# Reshaping a Minibinder Against a Putative Pre-16S rRNA Nuclease

Our target was a putative pre-16S rRNA nuclease from Gammaproteobacteria, with this sequence: MVWRGRPLVTEQPATLLAFDYGEASIGVAVGQTLTCTANPLGCVRVKQHRPQWHLIDQFISTWQPDALVVGVPVHMDGSEQPMTHAARRFMKKLEQRFSLPVHASDERLSTREAQSRLEELNRPHDSDDPIAAQIILEGWLANQGSTP

The starting design was a helical minibinder of 71 residues: HRHLSEEERRRERRERRMEELKAKLKALTEAFAEAMRKTLGNESEEVKETAKELLAAIKQVDKEWEEAAAQ

This is the structural model for those sequences.
Amino acid sequence: MVWRGRPLVTEQPATLLAFDYGEASIGVAVGQTLTCTANPLGCVRVKQHRPQWHLIDQFISTWQPDALVVGVPVHMDGSEQPMTHAARRFMKKLEQRFSLPVHASDERLSTREAQSRLEELNRPHDSDDPIAAQIILEGWLANQGSTP
Amino acid sequence: HRHLSEEERRRERRERRMEELKAKLKALTEAFAEAMRKTLGNESEEVKETAKELLAAIKQVDKEWEEAAAQ
């Protein structure tokens, strides 16, 4: 299996979906390692702590990603917060449902940056959730070019 | 040296093909993502057609990448 040779994702072409997990909604974005670019896709509503999984299924079947990325919020000092645990539980459910690798990415300040991008595009009333997911994936792709 | 020049030319052609594929992949991904946002989960014939083109481009990129790595 090629993955056992453990190439870095940025060295081998891959399609990724990224998720900005939230209590009310989940932002979704798609990216390509070869181009190091990400694009916003949409949102998945969360009701009573349950994502609408049929919509997530649709994103997965449409894009056939090689791996998934989830934004994991931590405090600036690296300590965990309640949403950290919720995001990690979501990661586990993704892995169990789709049998795909799931990676964590730093999610700090992505909402604020997403709103700024919508203002720059003259779209201030659009949802910022897919833009936040885009920013998460962009950050993850950039880190793959820099060894931690 | 003509031997080195020919090898350099082959490498340059391969690099240009890969750059063209990257540009195509970027454009198709952007177009398909935009189409999905506008349809909000409804798959039209246009969305399905763009998805087929994108998947074909991804397969071609994978093929070119594997061939280059084998060199």

The site on the target took in a helix bearing Q58, F59, T62 and W63, strand residues including Q32, N39, P40 and L41, and loops around P13 and L34. Every structure and outcome here came from computational prediction of the interface, and none was measured.

## 1. A51→R

Binder A51, in helix 2, had no stable contact with the target. Under A51→R, predicted affinity moved sharply upward, and the substitution was kept.

The arginine lay against target T62 and hydrogen-bonded to the backbone of S61 and T62. Its length probably let it reach carbonyl oxygens that alanine could not.

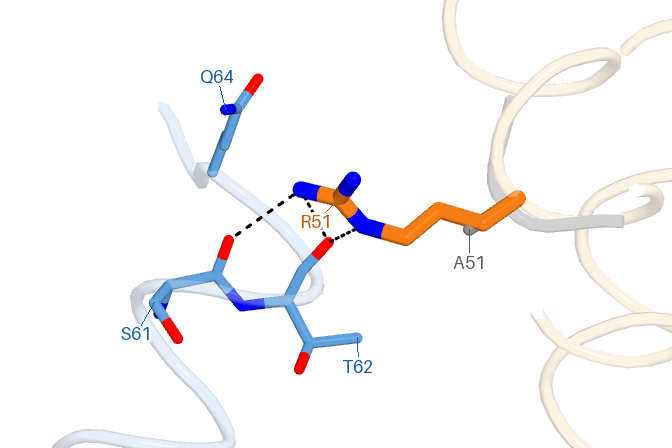
A51→R is shown with the old side chain gray, the new one orange, and target S61, T62 and Q64 blue. These views use one predicted model apiece and draw its polar contacts as dashes; the text follows the consensus of the predictions, so the two can differ.

## 2. W65→F

Binder W65, late in helix 2, rested along target T10, E11, Q12 and P13. Once W65→F was made, modelled recognition of the target deteriorated, so tryptophan stayed.

Phenylalanine touched only target P13, suggesting that in this pose the smaller ring covered too little of that stretch.

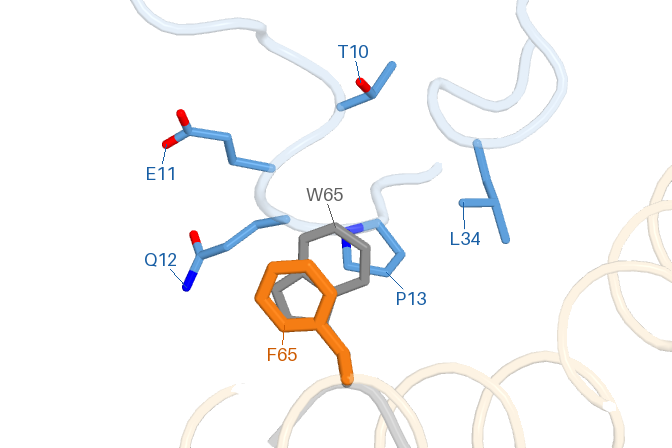
W65→F appears beside target T10 through P13 and L34.

## 3. A33→P

Binder A33, in helix 1, sat against target N39 and W63. For mutant A33→P, computed affinity was far lower than for the best design so far.

No reliable binding pose emerged. Proline lacks a backbone amide hydrogen and may have disrupted the helix.

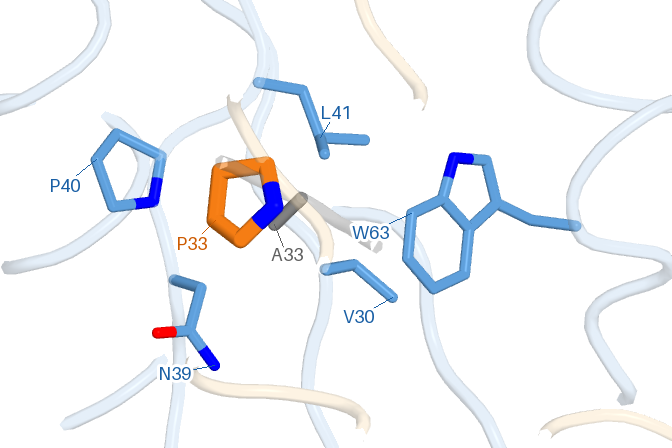
A33→P is laid onto the earlier pose, near target V30, N39, L41 and W63.

## 4. E30→Y

Binder E30, in helix 1, touched target N39. The E30→Y mutant was scored against the best design so far, and its predicted binding was judged equivalent.

Tyrosine also touched N39, while binder R37 lost its hydrogen bond to target P40. The ring apparently offered no net advantage and was not kept.

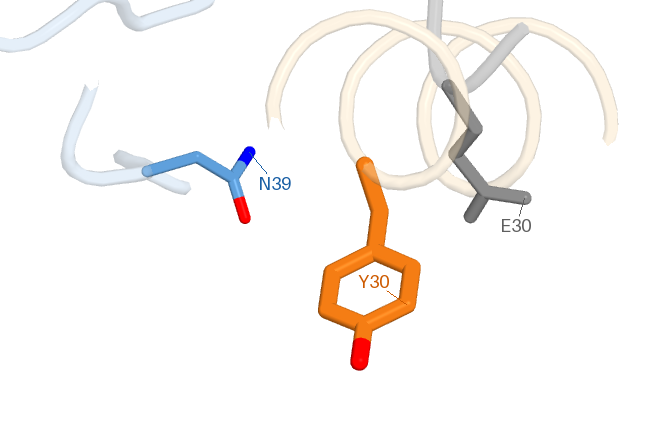
E30→Y is drawn with target N39.

## 5. K22→F

Binder K22, in helix 1, leaned on target L34. Relative to the best design so far, K22→F greatly weakened the predicted association.

An aromatic ring beside leucine might have seemed a natural match, but the mutant could not be placed with confidence, leaving no contacts to explain the loss.

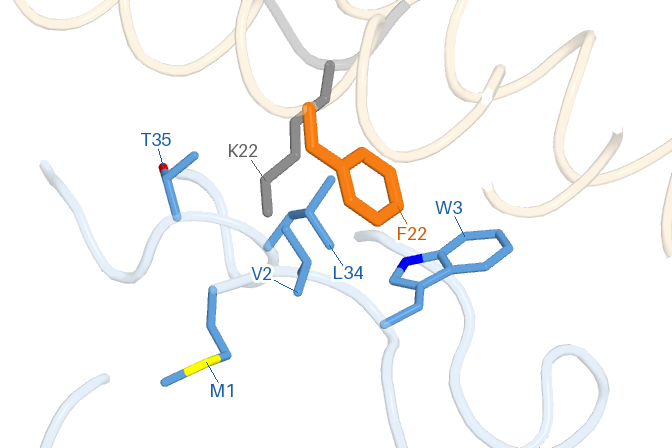
K22→F is shown with target M1, V2, W3, L34 and T35.

## 6. A33→V

This mutant returned to binder A33, next to target N39 and W63. With A33→V swapped in, the design ended up a weaker predicted binder.

Valine added target L41, but other packing vanished, including binder T29 on target Q32 and binder M36 on target F59. The branched side chain probably crowded a close fit, and, like proline, it suited a helix less than alanine did.

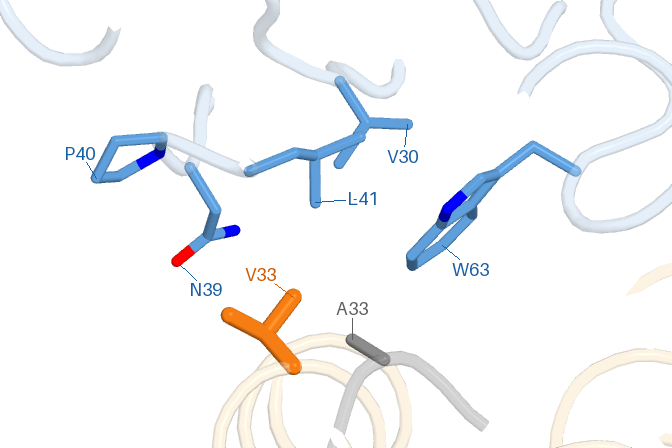
A33→V sits among target V30, N39, P40, L41 and W63.

## 7. F32→L + R51→N + W65→K

Binder F32, in helix 1, touched target T62 and W63, while binder R51 bonded to the target's S61 and T62 backbone and binder W65 covered target T10 through P13. Under these three substitutions, predicted affinity moved steeply downward.

On the target, leucine kept only W63, asparagine bonded only to T62, and lysine touched P13 and bonded to the T10 backbone. Coverage shrank at each position, but this mutant alone could not apportion the blame.

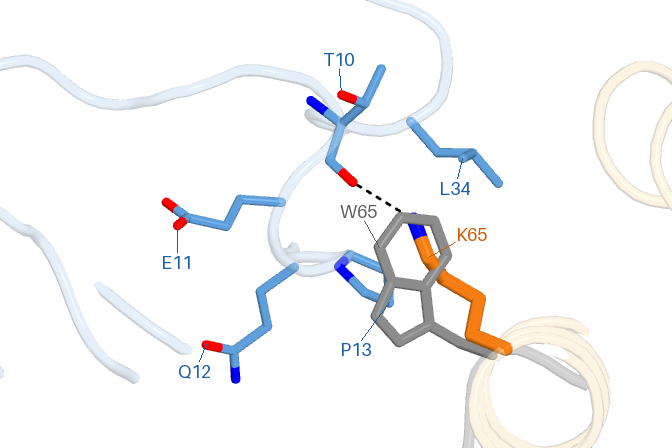
W65→K is pictured with target T10 through P13 and L34.

## 8. K26→H + T29→L + R37→I

In helix 1, binder K26 touched target T35 and T37. Binder T29 hydrogen-bonded to target Q32 and touched W63, and binder R37 bonded to the backbone of target P40 and touched L41. When all three were replaced, computed recognition deteriorated badly.

The pose shifted, leaving histidine and leucine on target T35 and isoleucine just grazing target R123. Losing those hydrogen bonds may have let the helix slip, though the substitutions were not separated.

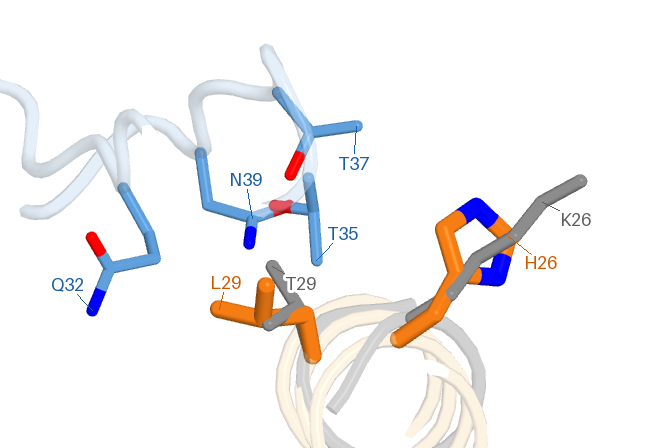
T29→L and K26→H appear near target Q32, T35, T37 and N39, with the old binder laid onto the new pose.

## 9. R37→Q

Here only binder R37, the partner of target P40 and L41, changed. Mutant R37→Q had a predicted affinity similar to that of the best design so far, and arginine stayed.

Glutamine preserved both the packing and the bond to the P40 backbone. A hydrogen-bond donor therefore seemed to matter more here than a positive charge.

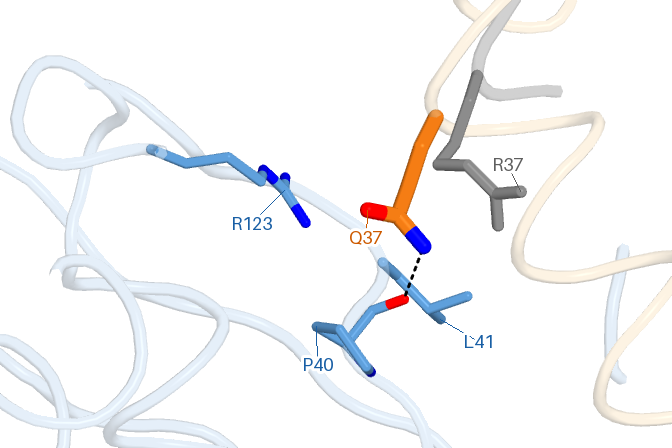
R37→Q is shown beside target P40, L41 and R123.

## 10. L25→Y + R51→K + L54→M

Binder L25, in helix 1, touched target Q32 and L34. In helix 2, binder R51 held target S61 and T62, and binder L54 met target W63. Scored against the best design so far, this mutant's predicted binding was judged far worse.

Tyrosine gained a hydrogen bond to target Q32, but binder T29 lost its own, the pose moved, and neither lysine nor methionine made lasting contact. Positive charge alone apparently did not preserve arginine's grip, although any of the three substitutions could have contributed.

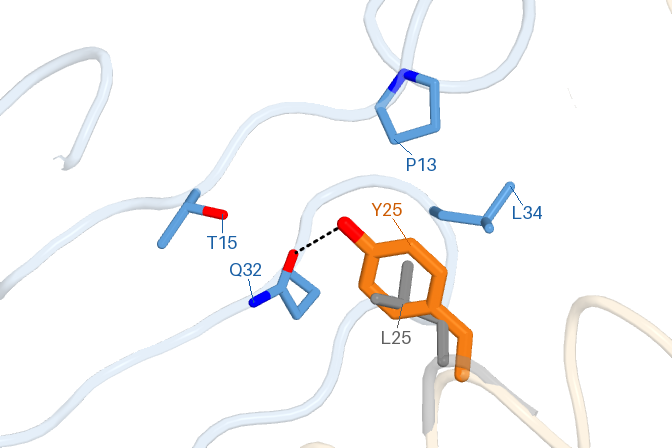
L25→Y is drawn with target P13, T15, Q32 and L34.

## 11. T29→Y

Binder T29 bonded to target Q32 and nestled against W63. Relative to the best design so far, T29→Y weakened the modelled association.

Tyrosine kept those partners, bonded to target T15 and reached V30. However, binder L25 left target L34 and binder E30 left target N39, so the bulky ring probably gained its contacts at its neighbours' expense.

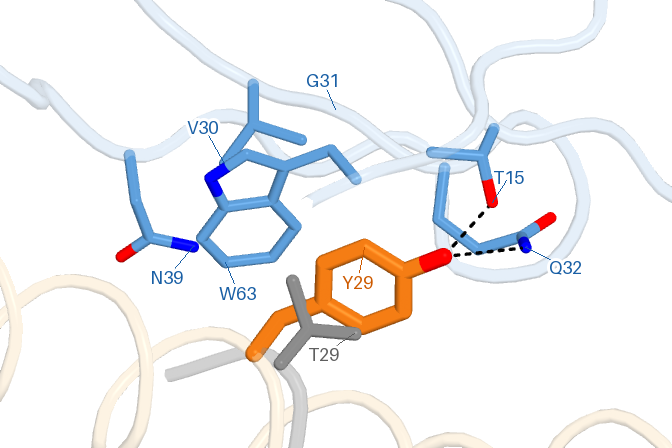
T29→Y appears among target T15, V30, Q32 and W63.

## 12. T29→Y + A33→V + M36→W

Along helix 1, binder T29, A33 and M36 all touched target W63, and also met target Q32, N39 and F59, respectively. With the three larger residues swapped in, the design ended up a much weaker predicted binder.

On the target, tyrosine bonded to T15 instead of Q32, valine added L41, and tryptophan traded W63 for Q58. Tyrosine and valine had each hurt alone, so crowding seemed likely, while tryptophan's share remained unknown.

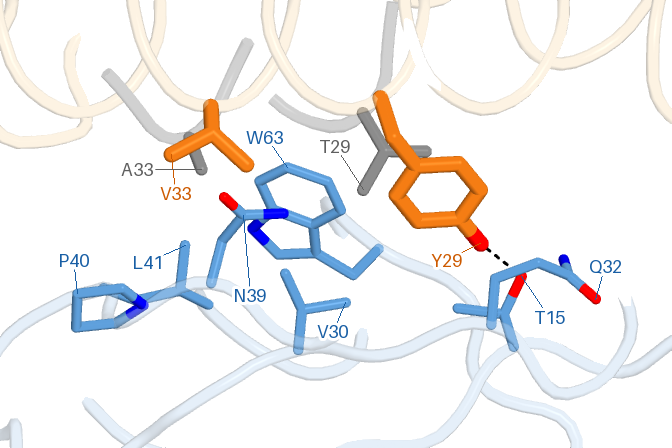
T29→Y and A33→V are shown with target T15, Q32, N39, L41 and W63.

## 13. L25→Y + R37→M + L55→M

Binder L25 lay on target Q32 and L34, binder R37 bonded to target P40, and binder L55, in helix 2, only brushed target Q64. Under these substitutions, computed affinity moved far downward.

No trustworthy pose was found, so the cause stayed uncertain. Methionine's side chain could not donate a hydrogen bond as arginine and glutamine had, which may have contributed.

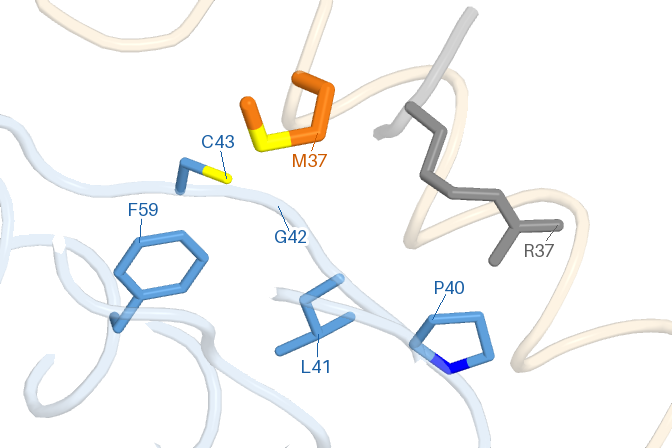
R37→M is pictured near target P40, L41, C43 and F59.

## 14. F32→L

Binder F32 pressed against target T62 and W63. When F32→L was made alone, predicted recognition improved, and it joined A51→R in the best design so far.

Leucine touched only target W63, so the contacts did not explain the gain. Perhaps the smaller side chain fitted more easily beside that ring. The result also pointed to R51→N and W65→K, singly or together, as the trouble in mutant 7.

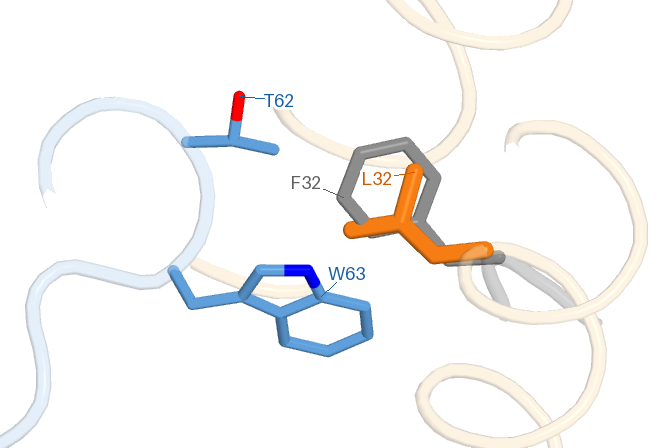
F32→L is drawn beside target T62 and W63.

## 15. K22→R

Binder K22 still rested on target L34. For mutant K22→R, expected affinity was similar to that of the best design so far, and lysine was retained.

Arginine added a bond to the backbone of target L34 and contact with T35, without evident benefit. A long, flexible, charged side chain seemed acceptable where phenylalanine had not been.

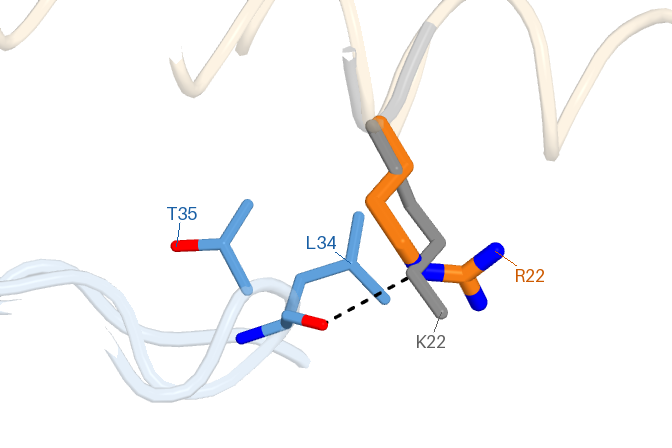
K22→R appears with target L34 and T35.

## 16. A35→F + D62→H + W65→F

Binder A35, in helix 1, had no regular target partner. In helix 2, binder D62 skimmed target P13, and binder W65 covered target E11 through P13, bonding to the E11 backbone. Relative to the best design so far, the three substitutions strengthened the predicted association, and all were kept.

The pose shifted. Histidine settled on target P13 and A14 and bonded to Q32, binder F65 met target L34, and binder F35 found no steady partner. Binder L40 also gained contact with target L55. W65→F had hurt alone in an earlier design, so histidine may have freed that ring by taking over P13, but no mutant isolated the credit.

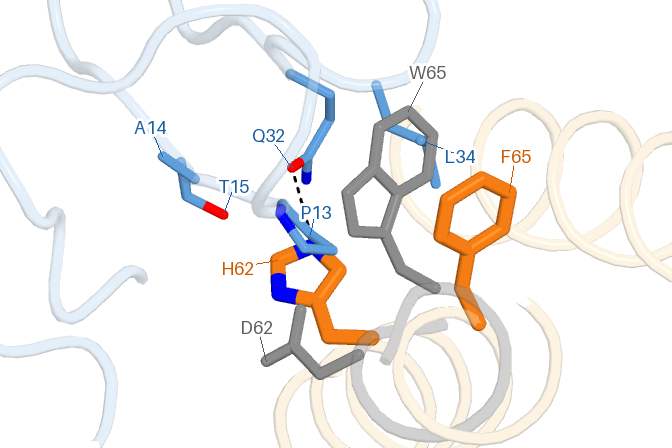
W65→F and D62→H are shown near target P13, A14, Q32 and L34, with the old binder laid onto the new pose.

## What this target wanted from a binder

The overall best carried F32→L + A35→F + A51→R + D62→H + W65→F. Its interface was modelled with confidence, and its predicted binding was far better than that of the start.

Its sequence was: HRHLSEEERRRERRERRMEELKAKLKALTEALAEFMRKTLGNESEEVKETRKELLAAIKQVHKEFEEAAAQ

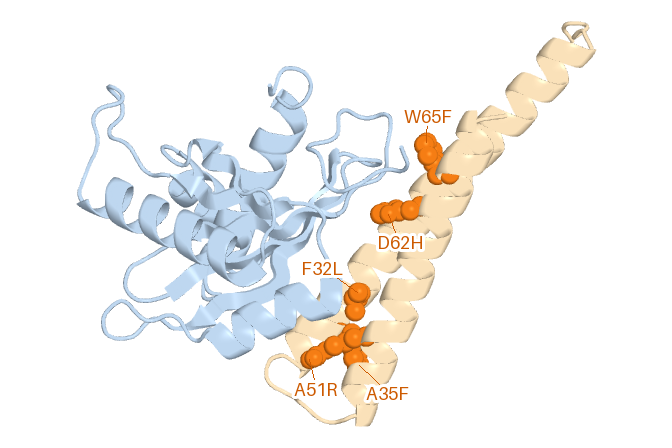
The whole final complex shows the target in pale blue, the binder in pale orange, and side chains changed from the start as orange spheres.

Around target W63, the predictions favored modest side chains on the binder's first helix: threonine at 29, bonding to target Q32, leucine at 32 and alanine at 33. Binder L25 and M36 supplied hydrophobic packing on either side. Binder position 22 accepted lysine or arginine, and 37 accepted arginine or glutamine as a donor to the target's P40 backbone.

On the second helix, the predictions favored arginine at 51, although its early backbone bonds gave way to packing against target Q58 and T62. Binder position 65 preferred tryptophan when changed alone, and phenylalanine was favored only in the design that also carried H62 and F35.

The predictions argued against proline or valine at binder position 33, tyrosine at 29 and phenylalanine at 22, and against combinations that removed R51 or the hydrogen bonds from 29 and 37. Extra contacts at one position tended not to pay when neighbouring residues lost theirs.